Substitutions in a minibinder against NADH dehydrogenase complex I assembly factor 6

The target was NADH dehydrogenase (ubiquinone) complex I, assembly factor 6, from rosids.

Target sequence: MNGASSSLRTAFSYCVQQVRNYDYHHYLCLLELPPNIRKAAFALRAFNVETARAMDVASDPRIGLMRLLWWQEAIDKIYANKVIEHPAAQALSSVISENRISKGWLKRPVEARINDARREVTDIPETIEELEKYAEDTISTLLYMTLQAGGIRSTAADHAASHAGKASGLLLLLRSLPYHASRNRHFCYIPTEVAAKHGLLVKEGGRFEIRLDSRESLCNAVFDMASVANVHLQKARSLAGTVPTEARSVLLPAVPAQVFLDTLSRVHFDVFDPRLARGVLGISPVSYQLKLKWSSWRGKY

Starting binder sequence: MKKTFPTFEEAKAYVGDAIDNGEEIDLSEYEQDTAAFQVLAIWRTGDPEKVLAKYSKETRDEYLKAYEEFKKSR

Co-folded model of the target and the binder:
Amino acid sequence: MNGASSSLRTAFSYCVQQVRNYDYHHYLCLLELPPNIRKAAFALRAFNVETARAMDVASDPRIGLMRLLWWQEAIDKIYANKVIEHPAAQALSSVISENRISKGWLKRPVEARINDARREVTDIPETIEELEKYAEDTISTLLYMTLQAGGIRSTAADHAASHAGKASGLLLLLRSLPYHASRNRHFCYIPTEVAAKHGLLVKEGGRFEIRLDSRESLCNAVFDMASVANVHLQKARSLAGTVPTEARSVLLPAVPAQVFLDTLSRVHFDVFDPRLARGVLGISPVSYQLKLKWSSWRGKY
Amino acid sequence: MKKTFPTFEEAKAYVGDAIDNGEEIDLSEYEQDTAAFQVLAIWRTGDPEKVLAKYSKETRDEYLKAYEEFKKSR
């Protein structure tokens, strides 16, 4: 009995540490959640850390894909109450045993990342809409499941979560561009429709590639994508009057989304500008903490 | 000369005004050794023991009292 309770306590501690270490600005958002939701949110966000980083921590893309396939199988095991030897999976199993969290929603981030990992380097998404779908699959679903863990059944909350997640997810893709610059997923997050609009798309050997030699054109492409993220962010906020009070803290990821968008604007949409990596999303930790606390305290996002 | 927040409500208003104006919140010009500033720091971090660790027991007790009064007024 005590060993099982200690093991589960260790599993949730692992989740908190993973989110704190690899998703710090959302770690601070999760601390603002009511206690009854917070543990589930940490398990879900730790799961996101594990699946988002699967390809990054592997030197071989095939190993990264195997880790994602492991998670796909792990989800089936979780819902079958089978033993799993991973702390984040153990925490999720506990959360799912206590809460009605949709298996379909939990599978979507993994499936989306598997599909992304299997793309050829030259298989660049055609439209921003494909990236919006990816952002919903990987980020909005986390918000849907966090609402489910809180017992919040609201179409309005789900609608706002969809938009907040799309905004957050699109901005994450933009923030990730410098990290992926030398990897085989380089500029796969600048759709060909946007790249072509700004003269960034070239055809080499029957394949499309995205040019890196025009910083101004790249900034303009980033602006177009950031503009779509902003539309989602403002839509999520326009719905605030309809969102139940108990759901609003779940939507706090809209706050770091706005912070990054503002910082990105200050650097004229140059995603390679080192000021974006300073502090928290390009602002001082004190300023970020106060902005987040102010929104949370006022019941806003 | 550093500015002073006379009360936590004024510190909170300063923060709110900066946010409403789309500004980064800059506290560098403000005196830290006041109850209002330290209540703001506790509120921001949620960690009174860490925030107040540098102060004497008498000063910690003073600032904690101010923080507890803020919590009760909420």

All structures and binding outcomes described here were predicted by computation, and none was measured.

In step 1, with isoleucine 19 to arginine, isoleucine 25 to glutamate and arginine 74 to lysine, the binder was predicted to bind far less avidly than the starting design, which remained the incumbent. Binder Ile19, in the first helix, had rested against target Lys291 and Trp294. The binder's loop residue Ile25 had met target Ser287 and Leu290, and its Arg74 had hydrogen-bonded to the backbone of target Trp297. The variant could not be placed reliably. Putting charges at two hydrophobic contacts was a plausible cause, though no substitution was tested alone.

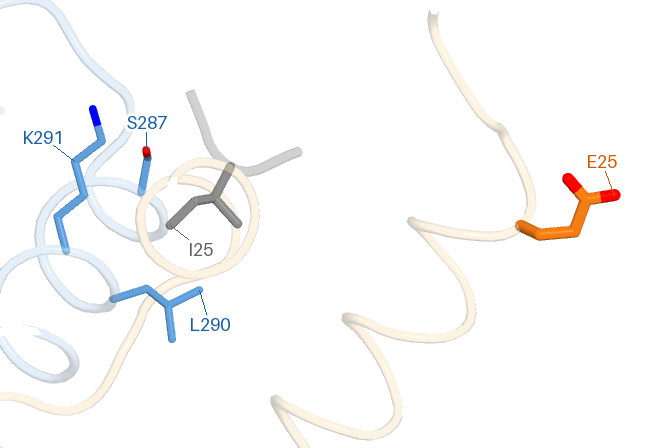
Isoleucine 25 to glutamate, overlaid on the earlier pose, with the old side chain gray, the new one orange and target Ser287, Leu290 and Lys291 blue. The close-ups each come from a single predicted structure, whose polar contacts are dashed; some don't hold up in repeat predictions, and the text doesn't count them.

After phenylalanine 70 to glutamine in step 2, the modelled binder held the target more tightly and became the incumbent. Binder Phe70, in the fourth helix, had only grazed target Trp297, and glutamine made no lasting contact. Elsewhere, binder Asp20 gained packing and a hydrogen bond with target Trp294, plus a salt bridge to target Arg298. The benefit may therefore have been indirect, with the loss of the ring letting the first helix settle against the target.

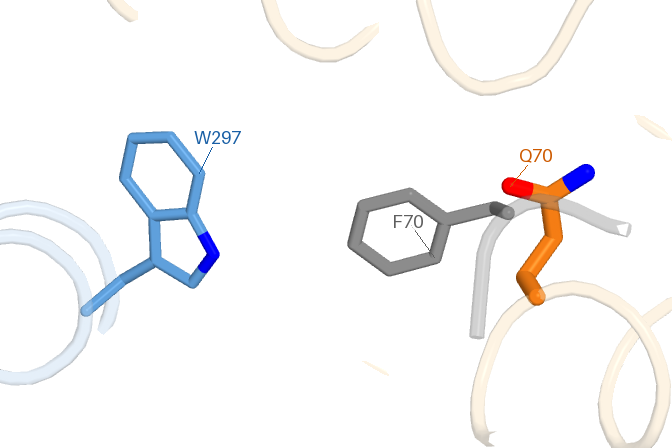
Phenylalanine 70 to glutamine, beside target Trp297.

Carrying aspartate 20 to glutamate, leucine 27 to proline and threonine 45 to aspartate, the step 3 binder was expected to fall far short of the incumbent. Binder Asp20 had engaged target Trp294 and Arg298. Binder Leu27 had brushed target Val286 and Leu290, and binder Thr45 had brushed target Leu31 and Gln289. No dependable pose emerged. The longer acid may have misplaced its carboxylate, or proline may have distorted the loop.

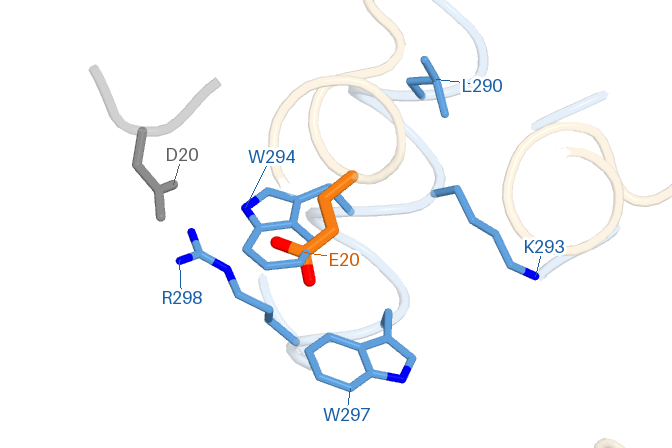
Aspartate 20 to glutamate, overlaid on the earlier pose, near target Trp294, Trp297 and Arg298.

In step 4, arginine 44 to glycine with lysine 72 to alanine appeared to impair predicted binding severely. Binder Arg44, in the second helix, had lain against target Val286, Gln289 and Leu290 and hydrogen-bonded to that glutamine. Glycine only skimmed target Gln289, Leu290 and Lys293, while binder position 72 had no stable contact in either form. The arginine's contacts may have mattered in this design, but the pairing left that uncertain.

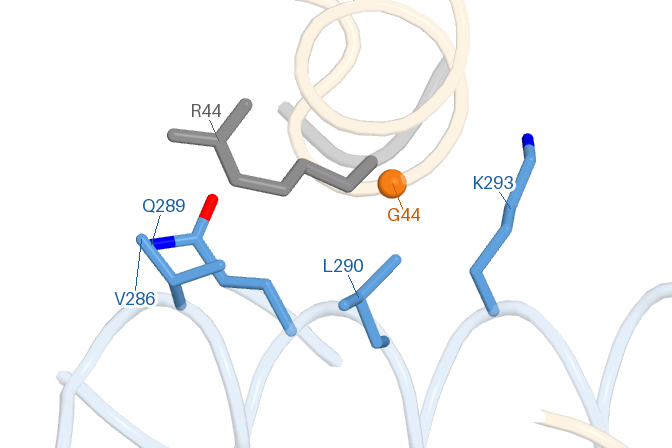
Arginine 44 to glycine, facing target Val286, Gln289, Leu290 and Lys293.

With arginine 44 to glycine and arginine 74 to valine in step 5, the binder was again predicted to bind far less avidly. Glycine gave up the same contacts as before. Binder Arg74 had no persistent contact in the incumbent, and valine only just reached target Trp297. Binder Lys50 also ceased to sit near the like charge of target Arg20, but any relief this offered was apparently not enough.

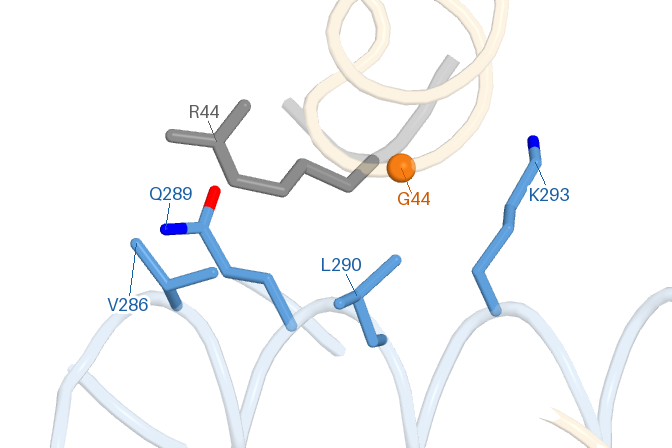
Arginine 44 to glycine, with target Val286, Gln289, Leu290 and Lys293.

After lysine 50 to leucine in step 6, the modelled binder held on more loosely than the incumbent. Binder Lys50, in the third helix, had been close to target Arg20, whereas leucine made no regular contact. Removing one of two neighbouring positive charges would ordinarily help, so the contacts did not explain this result.

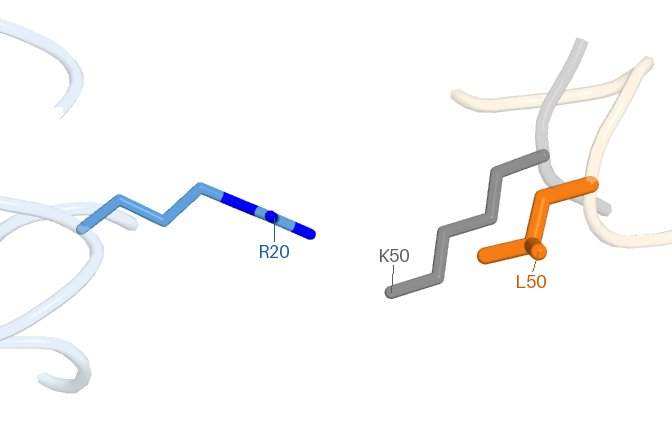
Lysine 50 to leucine, near target Arg20.

When leucine 40 to valine, arginine 44 to leucine and lysine 50 to proline were included in step 7, the binder was expected to underperform the incumbent badly. Binder Leu40 and Arg44 had both leaned on target Leu290, and the variant had no trustworthy placement. Valine has less reach than leucine, leucine cannot supply arginine's hydrogen bond, and proline can disrupt a helix. Any of these could have contributed.

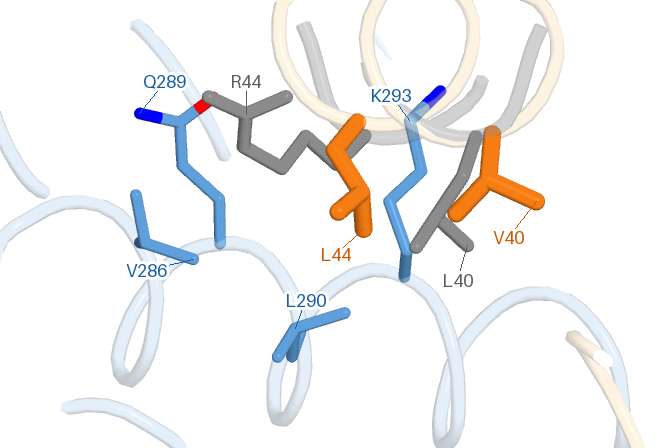
Arginine 44 to leucine and leucine 40 to valine, by target Val286, Gln289 and Leu290.

In step 8, lysine 12 to arginine, glycine 16 to aspartate and lysine 50 to asparagine appeared to weaken computed binding greatly. Binder Lys12 had lain on target Trp297, and binder Gly16 had lightly touched target Trp294. With the variant's pose unresolved, its contacts were unknown. One possibility was that a side chain at binder position 16 crowded the target's indole ring.

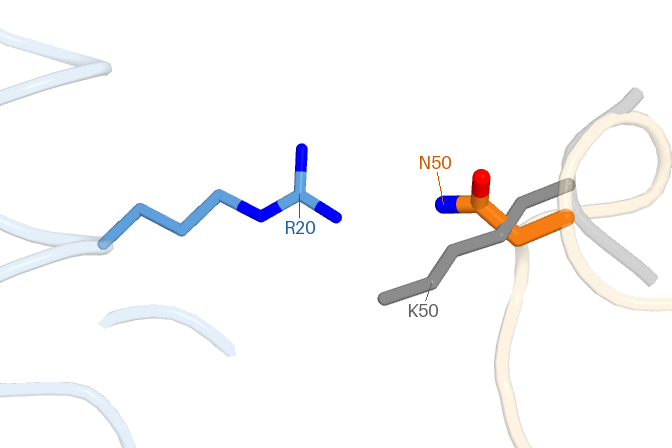
Lysine 50 to asparagine, overlaid on the earlier pose, near target Arg20.

With aspartate 20 to asparagine, arginine 44 to phenylalanine and threonine 45 to leucine, the step 9 binder was predicted to bind much less avidly, and it found no convincing position on the target. Neutral asparagine could not reproduce the salt bridge from binder Asp20 to target Arg298. The other two substitutions put bulky nonpolar groups where polar ones had faced target Gln289, which may have added to the loss.

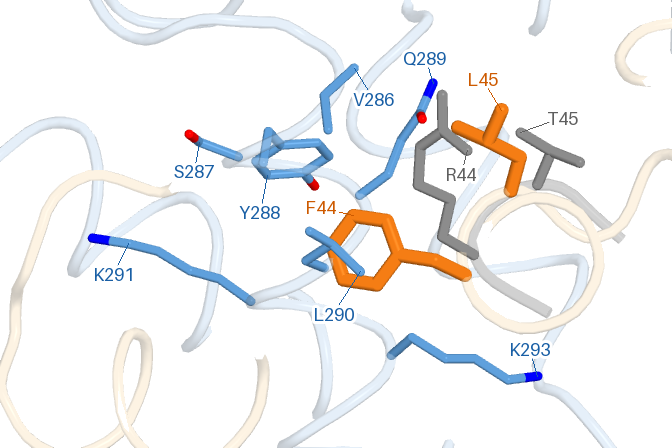
Arginine 44 to phenylalanine and threonine 45 to leucine, overlaid on the earlier pose, by target Val286, Gln289 and Leu290.

After alanine 35 to proline and alanine 41 to leucine in step 10, the modelled binder held on more tightly and replaced the incumbent. Neither alanine, both in the second helix, had been in sustained contact. The proline also stayed clear, while binder Leu41 just reached target Val286. Binder Glu24 gained a salt bridge to target Arg266, and binder Ile25 stopped packing against target Ser287. The light hydrophobic contact or a shift in the loop may have helped, but neither substitution could be credited alone.

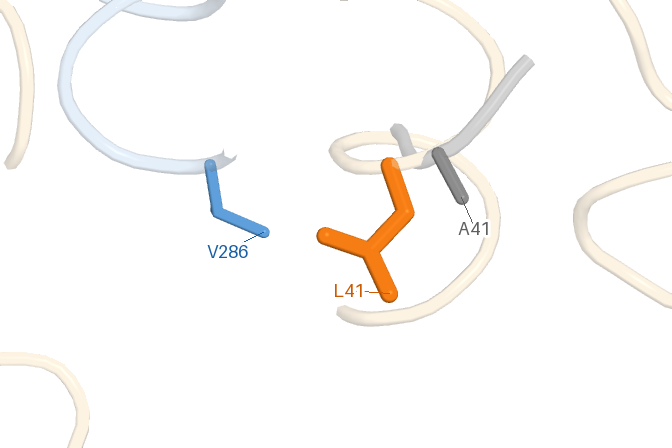
Alanine 41 to leucine, beside target Val286.

Carrying isoleucine 19 to methionine, leucine 40 to histidine and arginine 44 to glutamate, the step 11 binder was expected to trail the new incumbent by a wide margin. Binder Ile19 had contacted target Lys291 and Trp294, while binder Leu40 and Arg44 had covered target Leu290. No reliable complex was obtained. A polar ring and an acid were probably poor partners for that nonpolar target side chain.

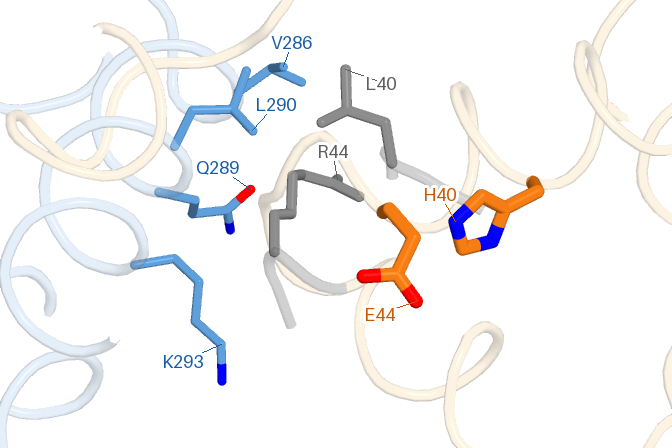
Arginine 44 to glutamate and leucine 40 to histidine, overlaid on the earlier pose, near target Val286, Gln289 and Leu290.

In step 12, lysine 12 to glutamate with arginine 44 to tyrosine appeared to impair predicted binding sharply. Binder Lys12 had stretched across target Trp294 and Trp297, and binder Arg44 had still hydrogen-bonded to target Gln289. The variant's placement was uncertain. Tryptophan faces generally suit lysine's long chain and positive charge better than a carboxylate, although the rigid tyrosine could equally have been responsible.

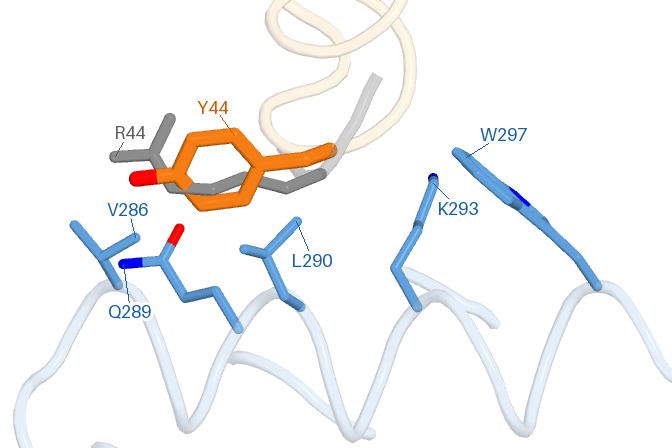
Arginine 44 to tyrosine, among target Val286, Gln289, Leu290, Lys293 and Trp297.

With proline 6 to aspartate, alanine 18 to leucine and arginine 44 to glycine in step 13, the binder was predicted to bind more avidly, and all three were carried forward. Binder positions 6 and 18 had no settled target contact before or after, and glycine again only skimmed the surface. However, binder Gly16 and Ile25 gained backbone hydrogen bonds to target Trp294 and Ser287, respectively, and binder Leu27 came to rest on target Val286. Binder Val15 and Trp43 lost their packing against target Leu290.

The same glycine had accompanied large predicted losses in steps 4 and 5, so its effect seemed to depend on the surrounding sequence. Its new companions, or the substitutions kept from step 10, may have allowed a slightly different fit that no longer needed the arginine.

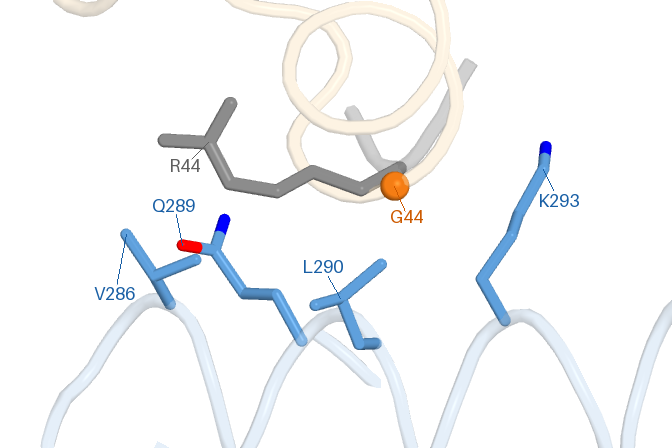
Arginine 44 to glycine, opposite target Val286, Gln289, Leu290 and Lys293.

After glycine 16 to glutamate, isoleucine 19 to valine and leucine 40 to alanine in step 14, the modelled binder held on far more loosely than the incumbent and had no well-defined pose. Glutamate added bulk and charge where the binder's backbone had bonded to target Trp294. Shortening binder Ile19 and Leu40 may also have thinned the hydrophobic cover over target Leu290, Lys291 and Trp294.

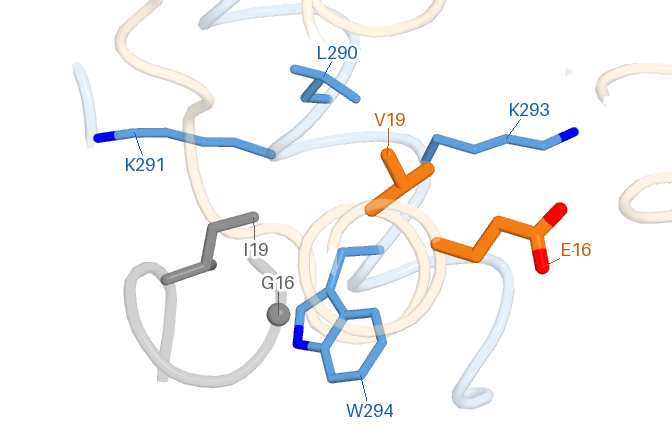
Isoleucine 19 to valine and glycine 16 to glutamate, overlaid on the earlier pose, by target Leu290, Lys291 and Trp294.

With glutamate 24 to aspartate included in step 15, the binder was expected to track the incumbent closely, and the substitution was not kept. Both acids formed a salt bridge from this binder loop to target Arg266, suggesting that the loop could accommodate either side chain length.

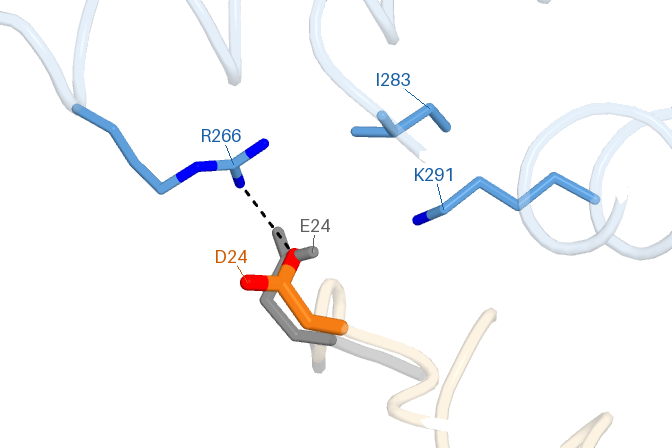
Glutamate 24 to aspartate, with target Arg266, Ile283 and Lys291.

In step 16, isoleucine 19 to leucine appeared to have little effect on computed binding, so the incumbent stayed. Binder Leu19 exchanged contact with target Trp294 for target Leu290, remained against target Lys291 and added a backbone hydrogen bond to it. Binder Glu24 left target Arg266 to lie against target Ile283 and Ser287 and hydrogen-bond to the backbone of target Ser284, while binder Ile25 lost its packing on target Leu290. These gains and losses seemed to cancel.

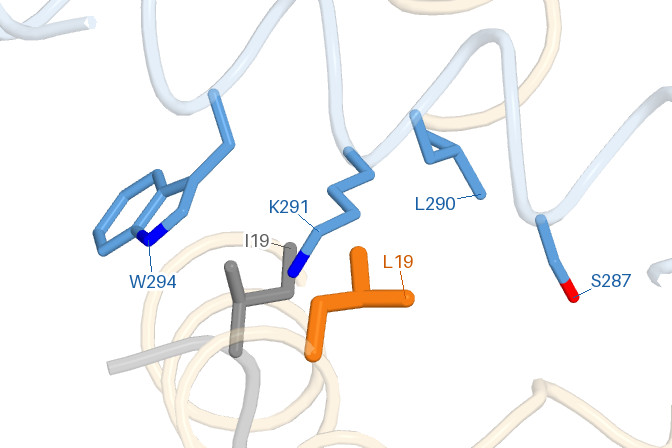
Isoleucine 19 to leucine, among target Ser287, Leu290, Lys291 and Trp294.

With lysine 12 to glutamate, aspartate 20 to tyrosine and leucine 27 to phenylalanine in step 17, the binder was predicted to bind far less avidly. Binder Lys12 had covered target Trp294 and Trp297, binder Asp20 had paired with target Arg298, and binder Leu27 had met target Val286. The variant could not be positioned with confidence. Charge reversal, the missing salt bridge and added aromatic bulk were all possible causes.

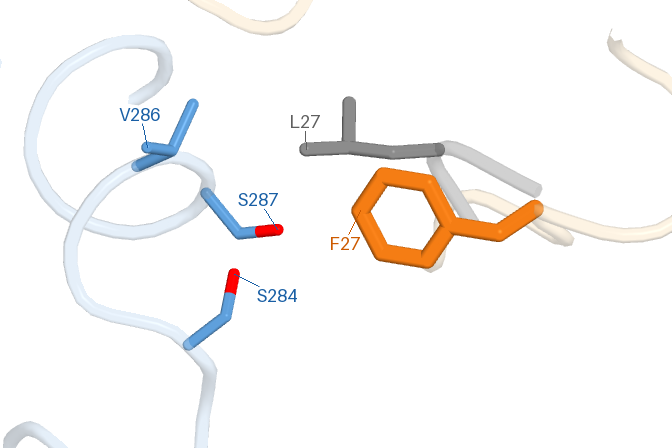
Leucine 27 to phenylalanine, overlaid on the earlier pose, near target Ser284, Val286 and Ser287.

The best design overall came from step 13 and was predicted to bind far better than the start, with a confidently modelled interface. It carried proline 6 to aspartate, alanine 18 to leucine, alanine 35 to proline, alanine 41 to leucine, arginine 44 to glycine and phenylalanine 70 to glutamine.

Final binder sequence: MKKTFDTFEEAKAYVGDLIDNGEEIDLSEYEQDTPAFQVLLIWGTGDPEKVLAKYSKETRDEYLKAYEEQKKSR

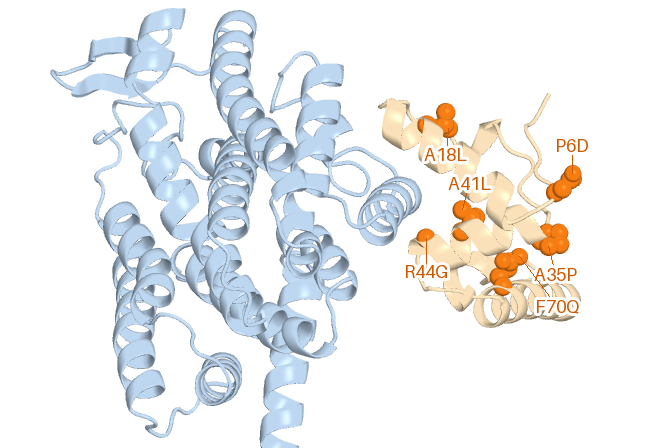
The whole final complex, with the target pale blue, the binder pale orange and side chains that differ from the start as orange spheres.

The predictions favored a binder that covered the target's helical surface from Val286 to Arg298 with largely nonpolar contacts. Binder Ile19, Ile25, Leu27 and Leu40 supplied aliphatic packing, with leucine also tolerated at position 19. Binder Trp43 and the long chain of binder Lys12 lay against target Trp294 and Trp297, binder Gly16 brought its backbone up to target Trp294, and binder Thr45 met target Gln289. Acids suited the target's arginines: binder Asp20 for Arg298, and either glutamate or aspartate at binder position 24 for Arg266.

The predictions disfavored combinations that put charge or polarity on the aliphatic positions, shortened them, enlarged binder Gly16 or replaced binder Lys12 or Asp20, though these effects were not isolated. Leucine at binder position 50 was unfavorable on its own, and glycine at binder position 44 was accepted in only one sequence context. Every predicted gain included substitutions at positions with little or no target contact, which favored keeping the central side chains and varying those around them.